# A helical minibinder against a Bacillaceae DUF4467 protein

A tryptophan stands out on the target's β-strands, with valine, leucine and tyrosine side chains nearby and charged residues around the rim. The target is a DUF4467 domain-containing protein from Bacillaceae, and the binder is a 63-residue pair of helices joined by a short loop. Every structure and every effect on binding described here comes from computation, with no experiment behind it.

Target sequence: MRFKPLVVLILSLSFLSACKDDYEKTKSIQKEKYDSAINQVIELENERLKSENKPEIKRNETGIVVYNKGELIWLLYYVDSKEVTATYQKENNKYVLLPAKEASDKIDEANEEYIENLGKK

Starting binder: SEEEQEEELRRIARLLERLRRLARLLAEQMREGIISPEEGETILRWIIRKMEEAREEAEEVLQ

In silico complex, binder last:
């Protein structure tokens, strides 16, 4: 019951935001802004997964949230039907995997700026 | 312990606040046309499910 107002709000905004031309243009600009950073982080996570003998993830099947103008990138994907998260922090123009506790603490205080593919699969 | 219970409830509260911030961003991206209605519904269902799971977890901690 407490999530009912959020559901109504989101659904209402969906109906109001159906301008296809503006939608396509705006989505392209936002995707380009973080595209290189997201692809770099996906590649880094795949290097780690390969070292653990785990399947490769694909960007179009991975939930992504970008925080703090690209300083933090959070990934959500599934391994054996279980949710897995990984968070990368930008350091000296490169991304470094954060320990889970540190990532959680930083995300709690961060500003979300871009969402891609959450809840897919 | 009471301290462990309080810490767990604080963690759950922070998770719920993060989910609320994600819902606000989702609404903005849908309003700006960044996220399609179909993708928006998928993300919203995920957010709602995670919120419900967090609420259930909090209820278990309070038992």
């Amino acid at each position: 019951m407490r999530f009912k107002p959020l559901v109504v709000l989101i659904l209402s905004l969906s109906f109001l935001s159906a301008c296809k031309d503006d939608y396509e243009k705006t989505k392209s600009i936002q995707k380009e802004k973080y595209d290189s950073a997201i692809n770099q982080v996906i590649e880094l996570e795949n290097e780690r997964l390969k070292s653990e003998n785990k399947p490769e993830i694909k960007r179009n099947e991975t939930g992504i949230v970008v925080y703090n103008k690209g300083e933090l990138i959070w990934l959500l994907y599934y391994v054996d039907s279980k949710e897995v998260t990984a968070t990368y922090q930008k350091e000296n123009n490169k991304y470094v995997l954060l320990p889970a506790k540190e990532a959680s603490d930083k995300i709690d205080e961060a500003n979300e700026e871009y969402i891609e593919n959450l809840g897919k699969k | 312990s009471e301290e462990e219970q309080e810490e767990e409830l604080r963690r759950i509260a922070r998770l719920l606040e993060r989910l609320r911030r994600l819902a606000r961003l989702l609404a903005e991206q849908m309003r700006e046309g960044i996220i399609s209605p179909e993708e928006g519904e998928t993300i919203l269902r995920w957010i709602i499910r995670k919120m419900e799971e967090a609420r259930e977890e909090a209820e278990e901690v309070l038992q």

That tryptophan is the target's W74, and the binder's W46 rests against it from the second helix. The binder's first helix runs along the target's I107 to I115, while its loop lies near the target's Y23 and Q30. Each trial modifies the current lead, initially this starting design, and is judged against it.

## The second helix and the target's E83

Trial 1 makes the replacements L44N and K50R, and predicted affinity is essentially unchanged. The binder's position 44 has no persistent contact with the target as either residue. At 50, arginine keeps the salt bridge that lysine makes to the target's E83, so either cation seems to serve. The starting design remains the current lead.

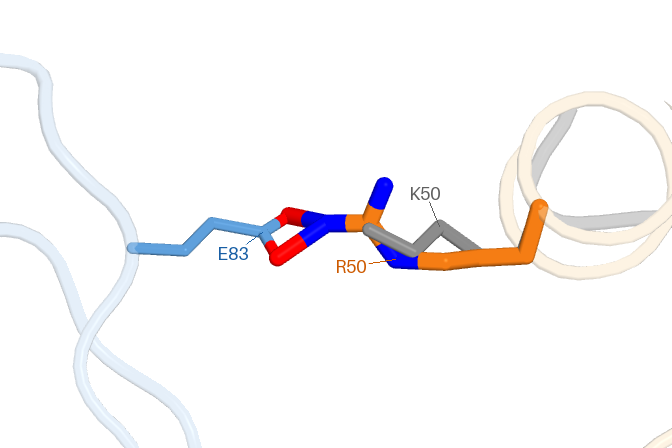
K50R beside the target's E83, with the old side chain gray, the new one orange and target residues blue. In every panel, a dashed line is a polar contact in that particular model; a bond that most other predictions lack is treated as absent in the text.

With M30F and R49D, trial 2 also leaves predicted affinity about level, and neither is kept. The binder's position 30, in the first helix, makes no lasting contact before or after. Aspartate at 49 gives up the salt bridge to the target's E83, and the binder shifts on the surface. That bridge looks dispensable, perhaps because the binder's K50 is still available to pair with the same carboxylate.

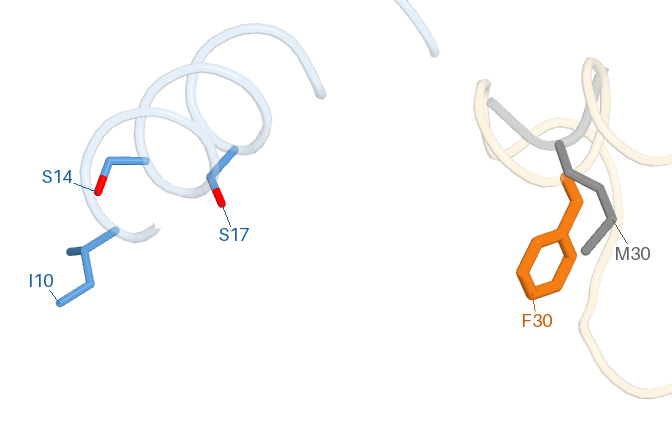
M30F, shown with the target's I10, S14 and S17.

## The first helix and the surface around the target's E112

Trial 3 combines R21T with E32G, and predicted affinity decreases sharply. In the current lead, the binder's R21 hydrogen-bonds to the backbone of the target's I107 and D108, lies along E112 and forms a salt bridge with it. The binder's E32 only grazes the target's T26. The variant cannot be placed reliably, so its contacts are unknown. Threonine is probably too short to do the arginine's work, though glycine may also loosen the end of the helix.

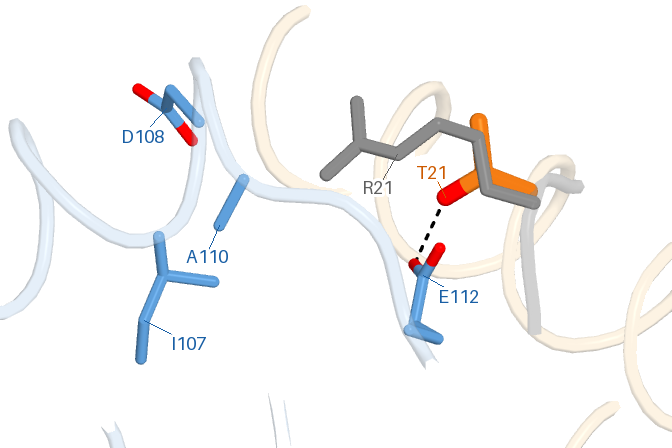
R21T near the target's I107, D108, A110 and E112.

In trial 4, R21I and E39N bring another large decrease in predicted affinity. Again no trustworthy pose emerges. Isoleucine has neither the charge nor the hydrogen-bond donors of arginine. The binder's E39, in the second helix, normally pairs with the target's K27 and hydrogen-bonds to the backbone of N117, so two polar anchors change together and the cost cannot be divided between them.

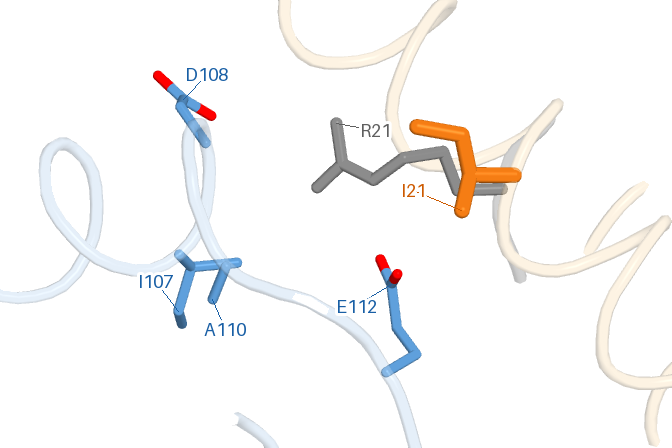
R21I laid onto the current lead's pose, with the target's I107, D108, A110 and E112.

Predicted affinity decreases in trial 5, with R21K and Q29N, though less severely. Lysine still lies against the target's E112 and donates hydrogen bonds to the backbone, now at D108 and A110, but the salt bridge to E112 is gone. The binder's R18 gains one to the target's D108, while N29 loses the glutamine's faint contact with the target's E113 to I115. A long cation appears to be a partial substitute, with arginine's broad guanidinium better able to reach backbone and carboxylate together.

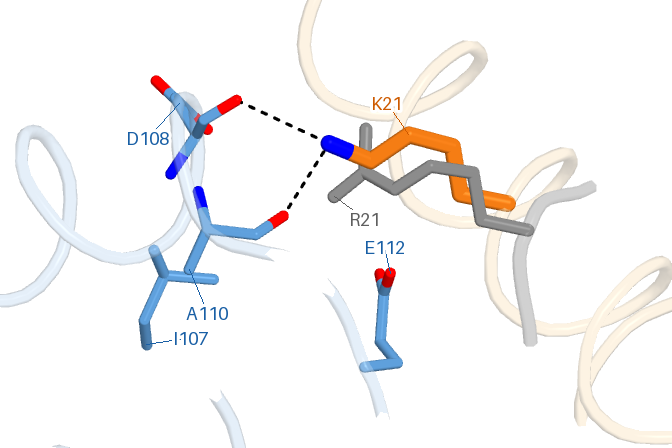
R21K among the target's I107, D108, A110 and E112.

Trial 6 introduces L22F and E52L, and predicted affinity decreases. The binder's L22 nestles against the target's V65, I115 and E112. Phenylalanine keeps V65 and E112 but trades I115 for W74 and L118, and the pose moves. New contacts from the binder's R18 to the target's D108, and from the binder's I34 to the target's Y114, do not make up the difference. Position 52 stays clear of the target, so I suspect the ring is too bulky for the leucine's niche.

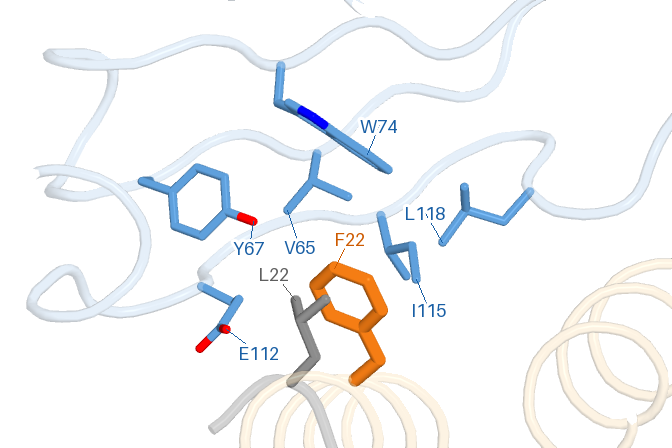
L22F with the target's V65, Y67, W74, E112, I115 and L118.

For R14F and E52P, in trial 7, the result is a decrease in predicted affinity. Phenylalanine still touches the target's D108 but cannot form the arginine's salt bridge, and the binder's T42 picks up a contact with the target's K120. Proline at 52 does not meet the target, yet it removes a backbone hydrogen-bond donor inside the second helix. Lost charge pairing and a disturbed helix are both plausible causes.

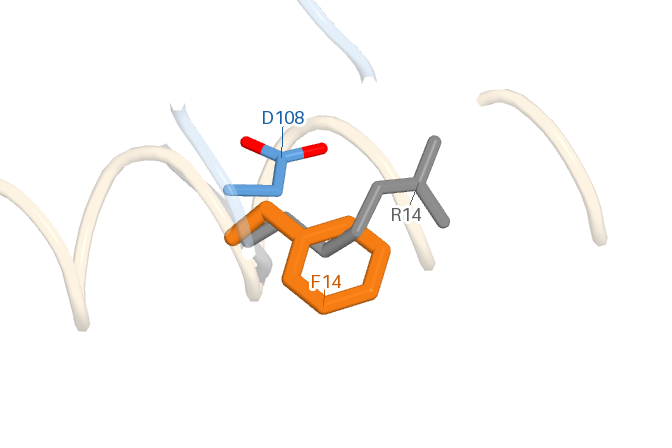
R14F next to the target's D108.

Trial 8 pairs R21V with L44V, and predicted affinity decreases steeply. The binder has no credible docked position. Its residue 44 lies outside the interface and tolerated asparagine earlier, which directs suspicion to 21. Threonine, isoleucine and valine there are all uncharged, β-branched and shorter than arginine, and each accompanies a large predicted loss, although always with a second replacement.

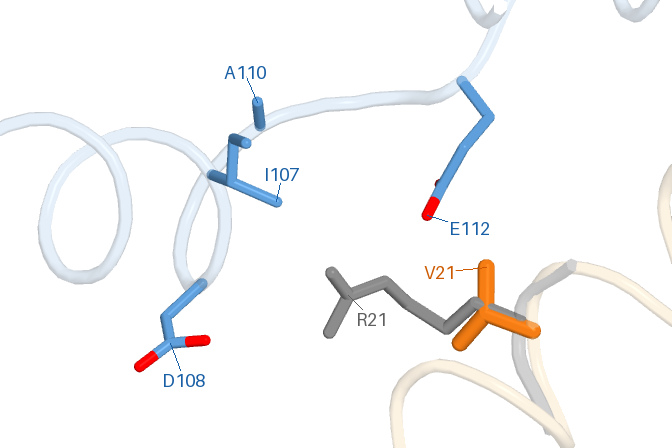
R21V beside the target's I107, D108, A110 and E112.

The replacements in trial 9 are L26A and E39Y, and predicted affinity decreases. The binder's position 26 brushes the target's I115 as either residue. Tyrosine at 39 leans on the target's K120, abandoning the salt bridge to K27 and the hydrogen bond to the N117 backbone. An acid probably suits these lysine-rich surroundings better, though the smaller alanine could also weaken the binder's own core.

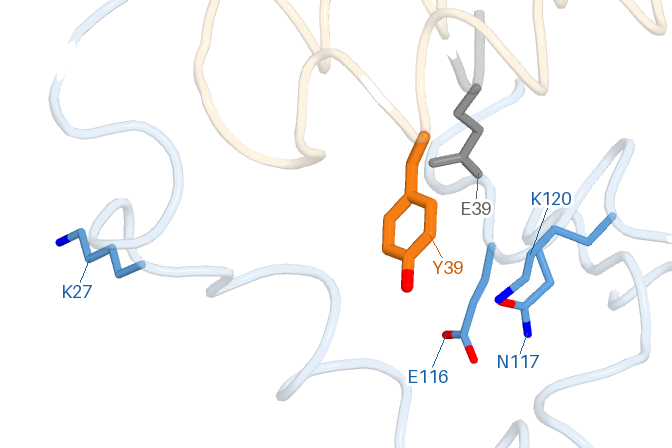
E39Y with the target's K27, E116, N117 and K120.

R18K and L22R, in trial 10, produce a large decrease in predicted affinity. Their contacts cannot be read because the pose is uncertain. In the current lead, the binder's R18 rests on the target's I107, and lysine is a fairly conservative substitute. Arginine at 22 is the likelier culprit, since it would bring a charge against the target's nonpolar V65 and I115. The starting design is still the current lead.

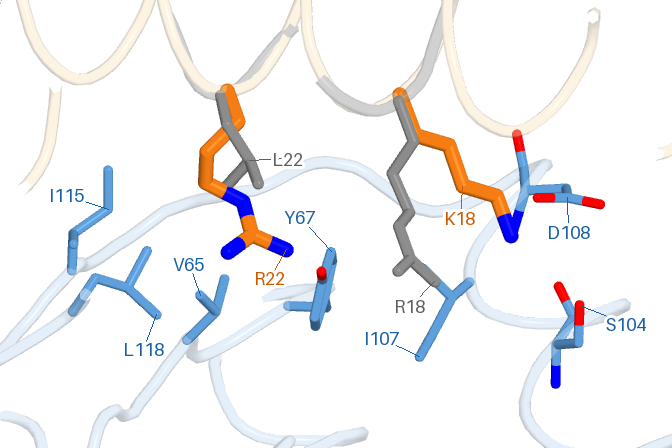
L22R and R18K laid onto the current lead's pose, with target residues including V65, I107, D108 and I115.

## The loop between the helices

Trial 11 brings I35H and S36T, and predicted affinity increases greatly. The binder's I35 only skims the target's Y23 and I115, whereas histidine hydrogen-bonds to the I115 backbone. Threonine at 36 lets go of the target's Y23, which serine both touches and hydrogen-bonds through the backbone. The binder's Q29 also settles against the target's I115. The loop seems to profit from fastening to that strand, but neither replacement is tested alone. Both carry forward in the new current lead.

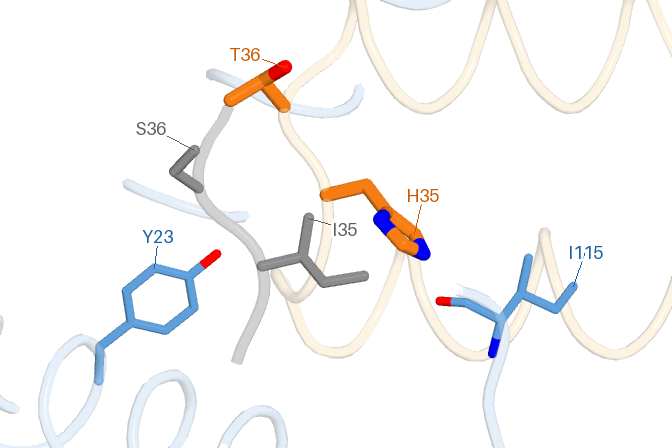
I35H and S36T with the target's Y23 and I115.

## The target's aromatic patch and C-terminal loop

In trial 12, R18W and T42M increase predicted affinity further. Where the binder's R18 meets only the target's I107, tryptophan covers both I107 and W74 and hydrogen-bonds to Y67. An indole suits such a spot, offering a broad nonpolar face with an NH at its edge. Methionine at 42 extends the threonine's contact with the target's G119 to N117 and K120, and the binder's Q29 now reaches the target's Y114.

Some polar contacts disappear: the binder's R21 releases the target's D108 backbone, and the binder's W46 and R49 lose their bonds to the target's E83. The added packing apparently outweighs this, and the variant becomes the current lead.

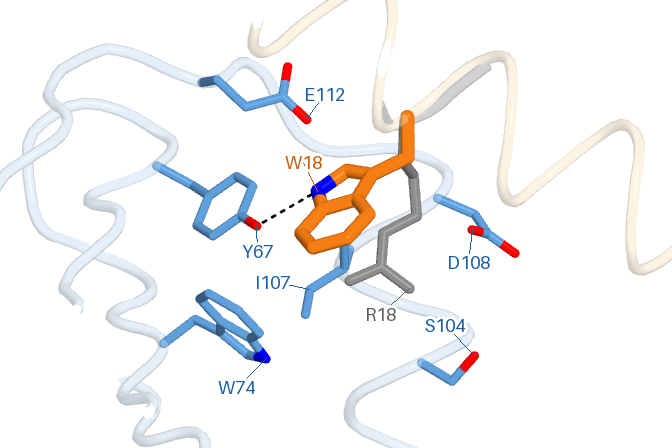
R18W with the target's Y67, W74, S104, I107, D108 and E112.

Trial 13 makes W18Q and R20E, and predicted affinity decreases. Glutamine keeps contact with the target's I107 and hydrogen-bonds to D108, but leaves Y67 and W74 behind. The binder's I34 also slips off the target's K31. Since position 20 has no regular partner on the target as either residue, the result suggests that the indole matters. The binder's W18 stays.

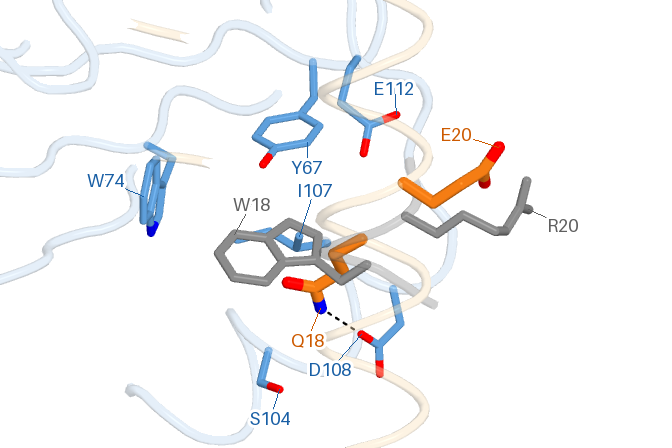
W18Q and R20E, shown with target residues including Y67, W74, I107 and D108.

## The rim and the target's nonpolar niche

E32Q and R55E, in trial 14, leave predicted affinity much the same. The binder's E32 just reaches the target's Q30, and glutamine instead rests on T26. Position 55 remains out of contact despite its reversed charge. These peripheral positions seem to matter little, and neither replacement is retained.

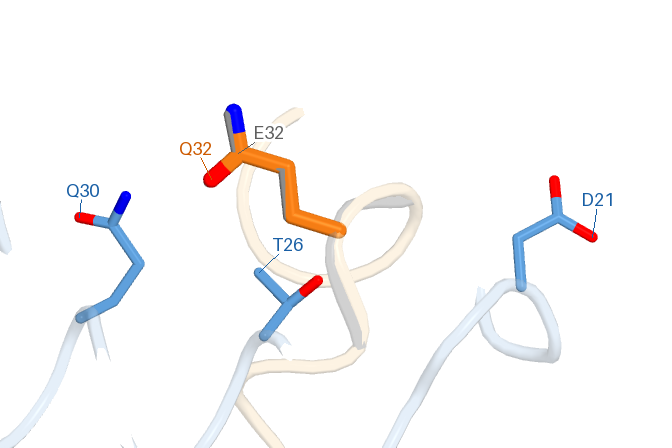
E32Q with the target's D21, T26 and Q30, the current lead laid onto the variant's pose.

Trial 15 installs L22K and I34K, and predicted affinity decreases drastically. No dependable complex is modelled. As with arginine earlier, lysine at 22 would put a charge against the target's V65 and I115. The binder's I34 normally lies on the target's Q30 and K31, with a backbone hydrogen bond to K31, so lysine there could add repulsion. Either replacement might be responsible.

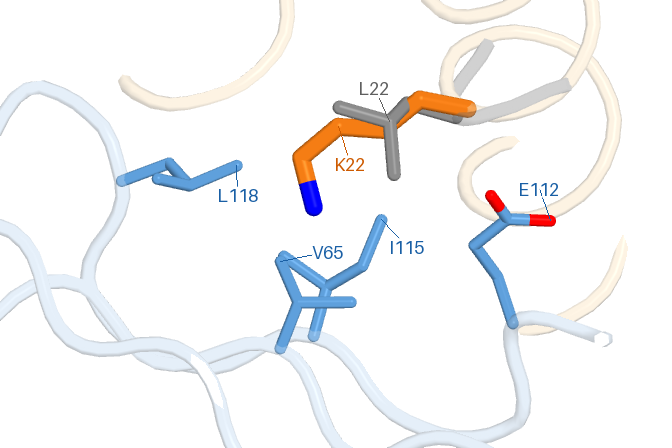
L22K laid onto the current lead's pose, with the target's V65, E112, I115 and L118.

With R20E and P37R, trial 16 shows no appreciable change in predicted affinity, and the current lead stands. Neither binder position engages the target before or after, though the binder's I34 again loses its packing against the target's K31. Because both R20E and that loss recur here without evident cost, W18Q is the more likely cause of the decrease in trial 13.

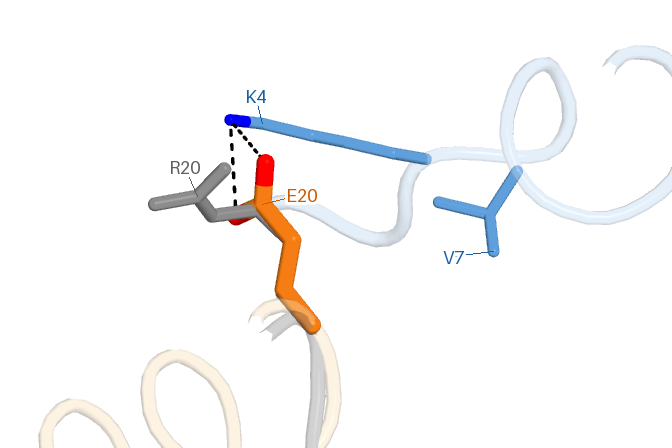
R20E with the target's K4 and V7, the current lead laid onto the variant's pose.

## The interface as a whole

The best design is the one from trial 12, carrying R18W, I35H, S36T and T42M. Its predicted affinity is far higher than the starting design's, and its interface is modelled with confidence.

Final binder: SEEEQEEELRRIARLLEWLRRLARLLAEQMREGIHTPEEGEMILRWIIRKMEEAREEAEEVLQ

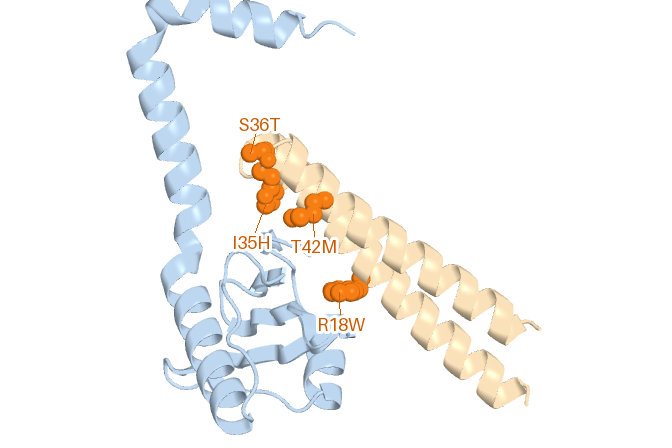
The final complex, with the target pale blue, the binder pale orange and side chains that differ from the start as orange spheres.

The predictions favor a binder that covers the target's nonpolar center. That means tryptophan at binder position 18 against the target's Y67, W74 and I107, and leucine at 22 against V65 and I115. The binder's L25, I43 and W46 complete this surface, though no trial varies them. Histidine at 35, bonded to the target's I115 backbone, and methionine at 42, along the target's N117 to K120, are favored too, each in combination with another replacement.

Around that center, the models prefer arginine at binder position 21 for the target's E112 and I107 backbone, and probably arginine at 14 for D108. They also favor an acid at 39, which pairs with the target's K31 in the final design, and accept either lysine or arginine at 50 for E83. Binder positions 20, 37, 49 and 55 appear permissive. The predictions argue against β-branched residues at 21, a positive charge or a bulky ring at 22, and, more tentatively, proline within the second helix.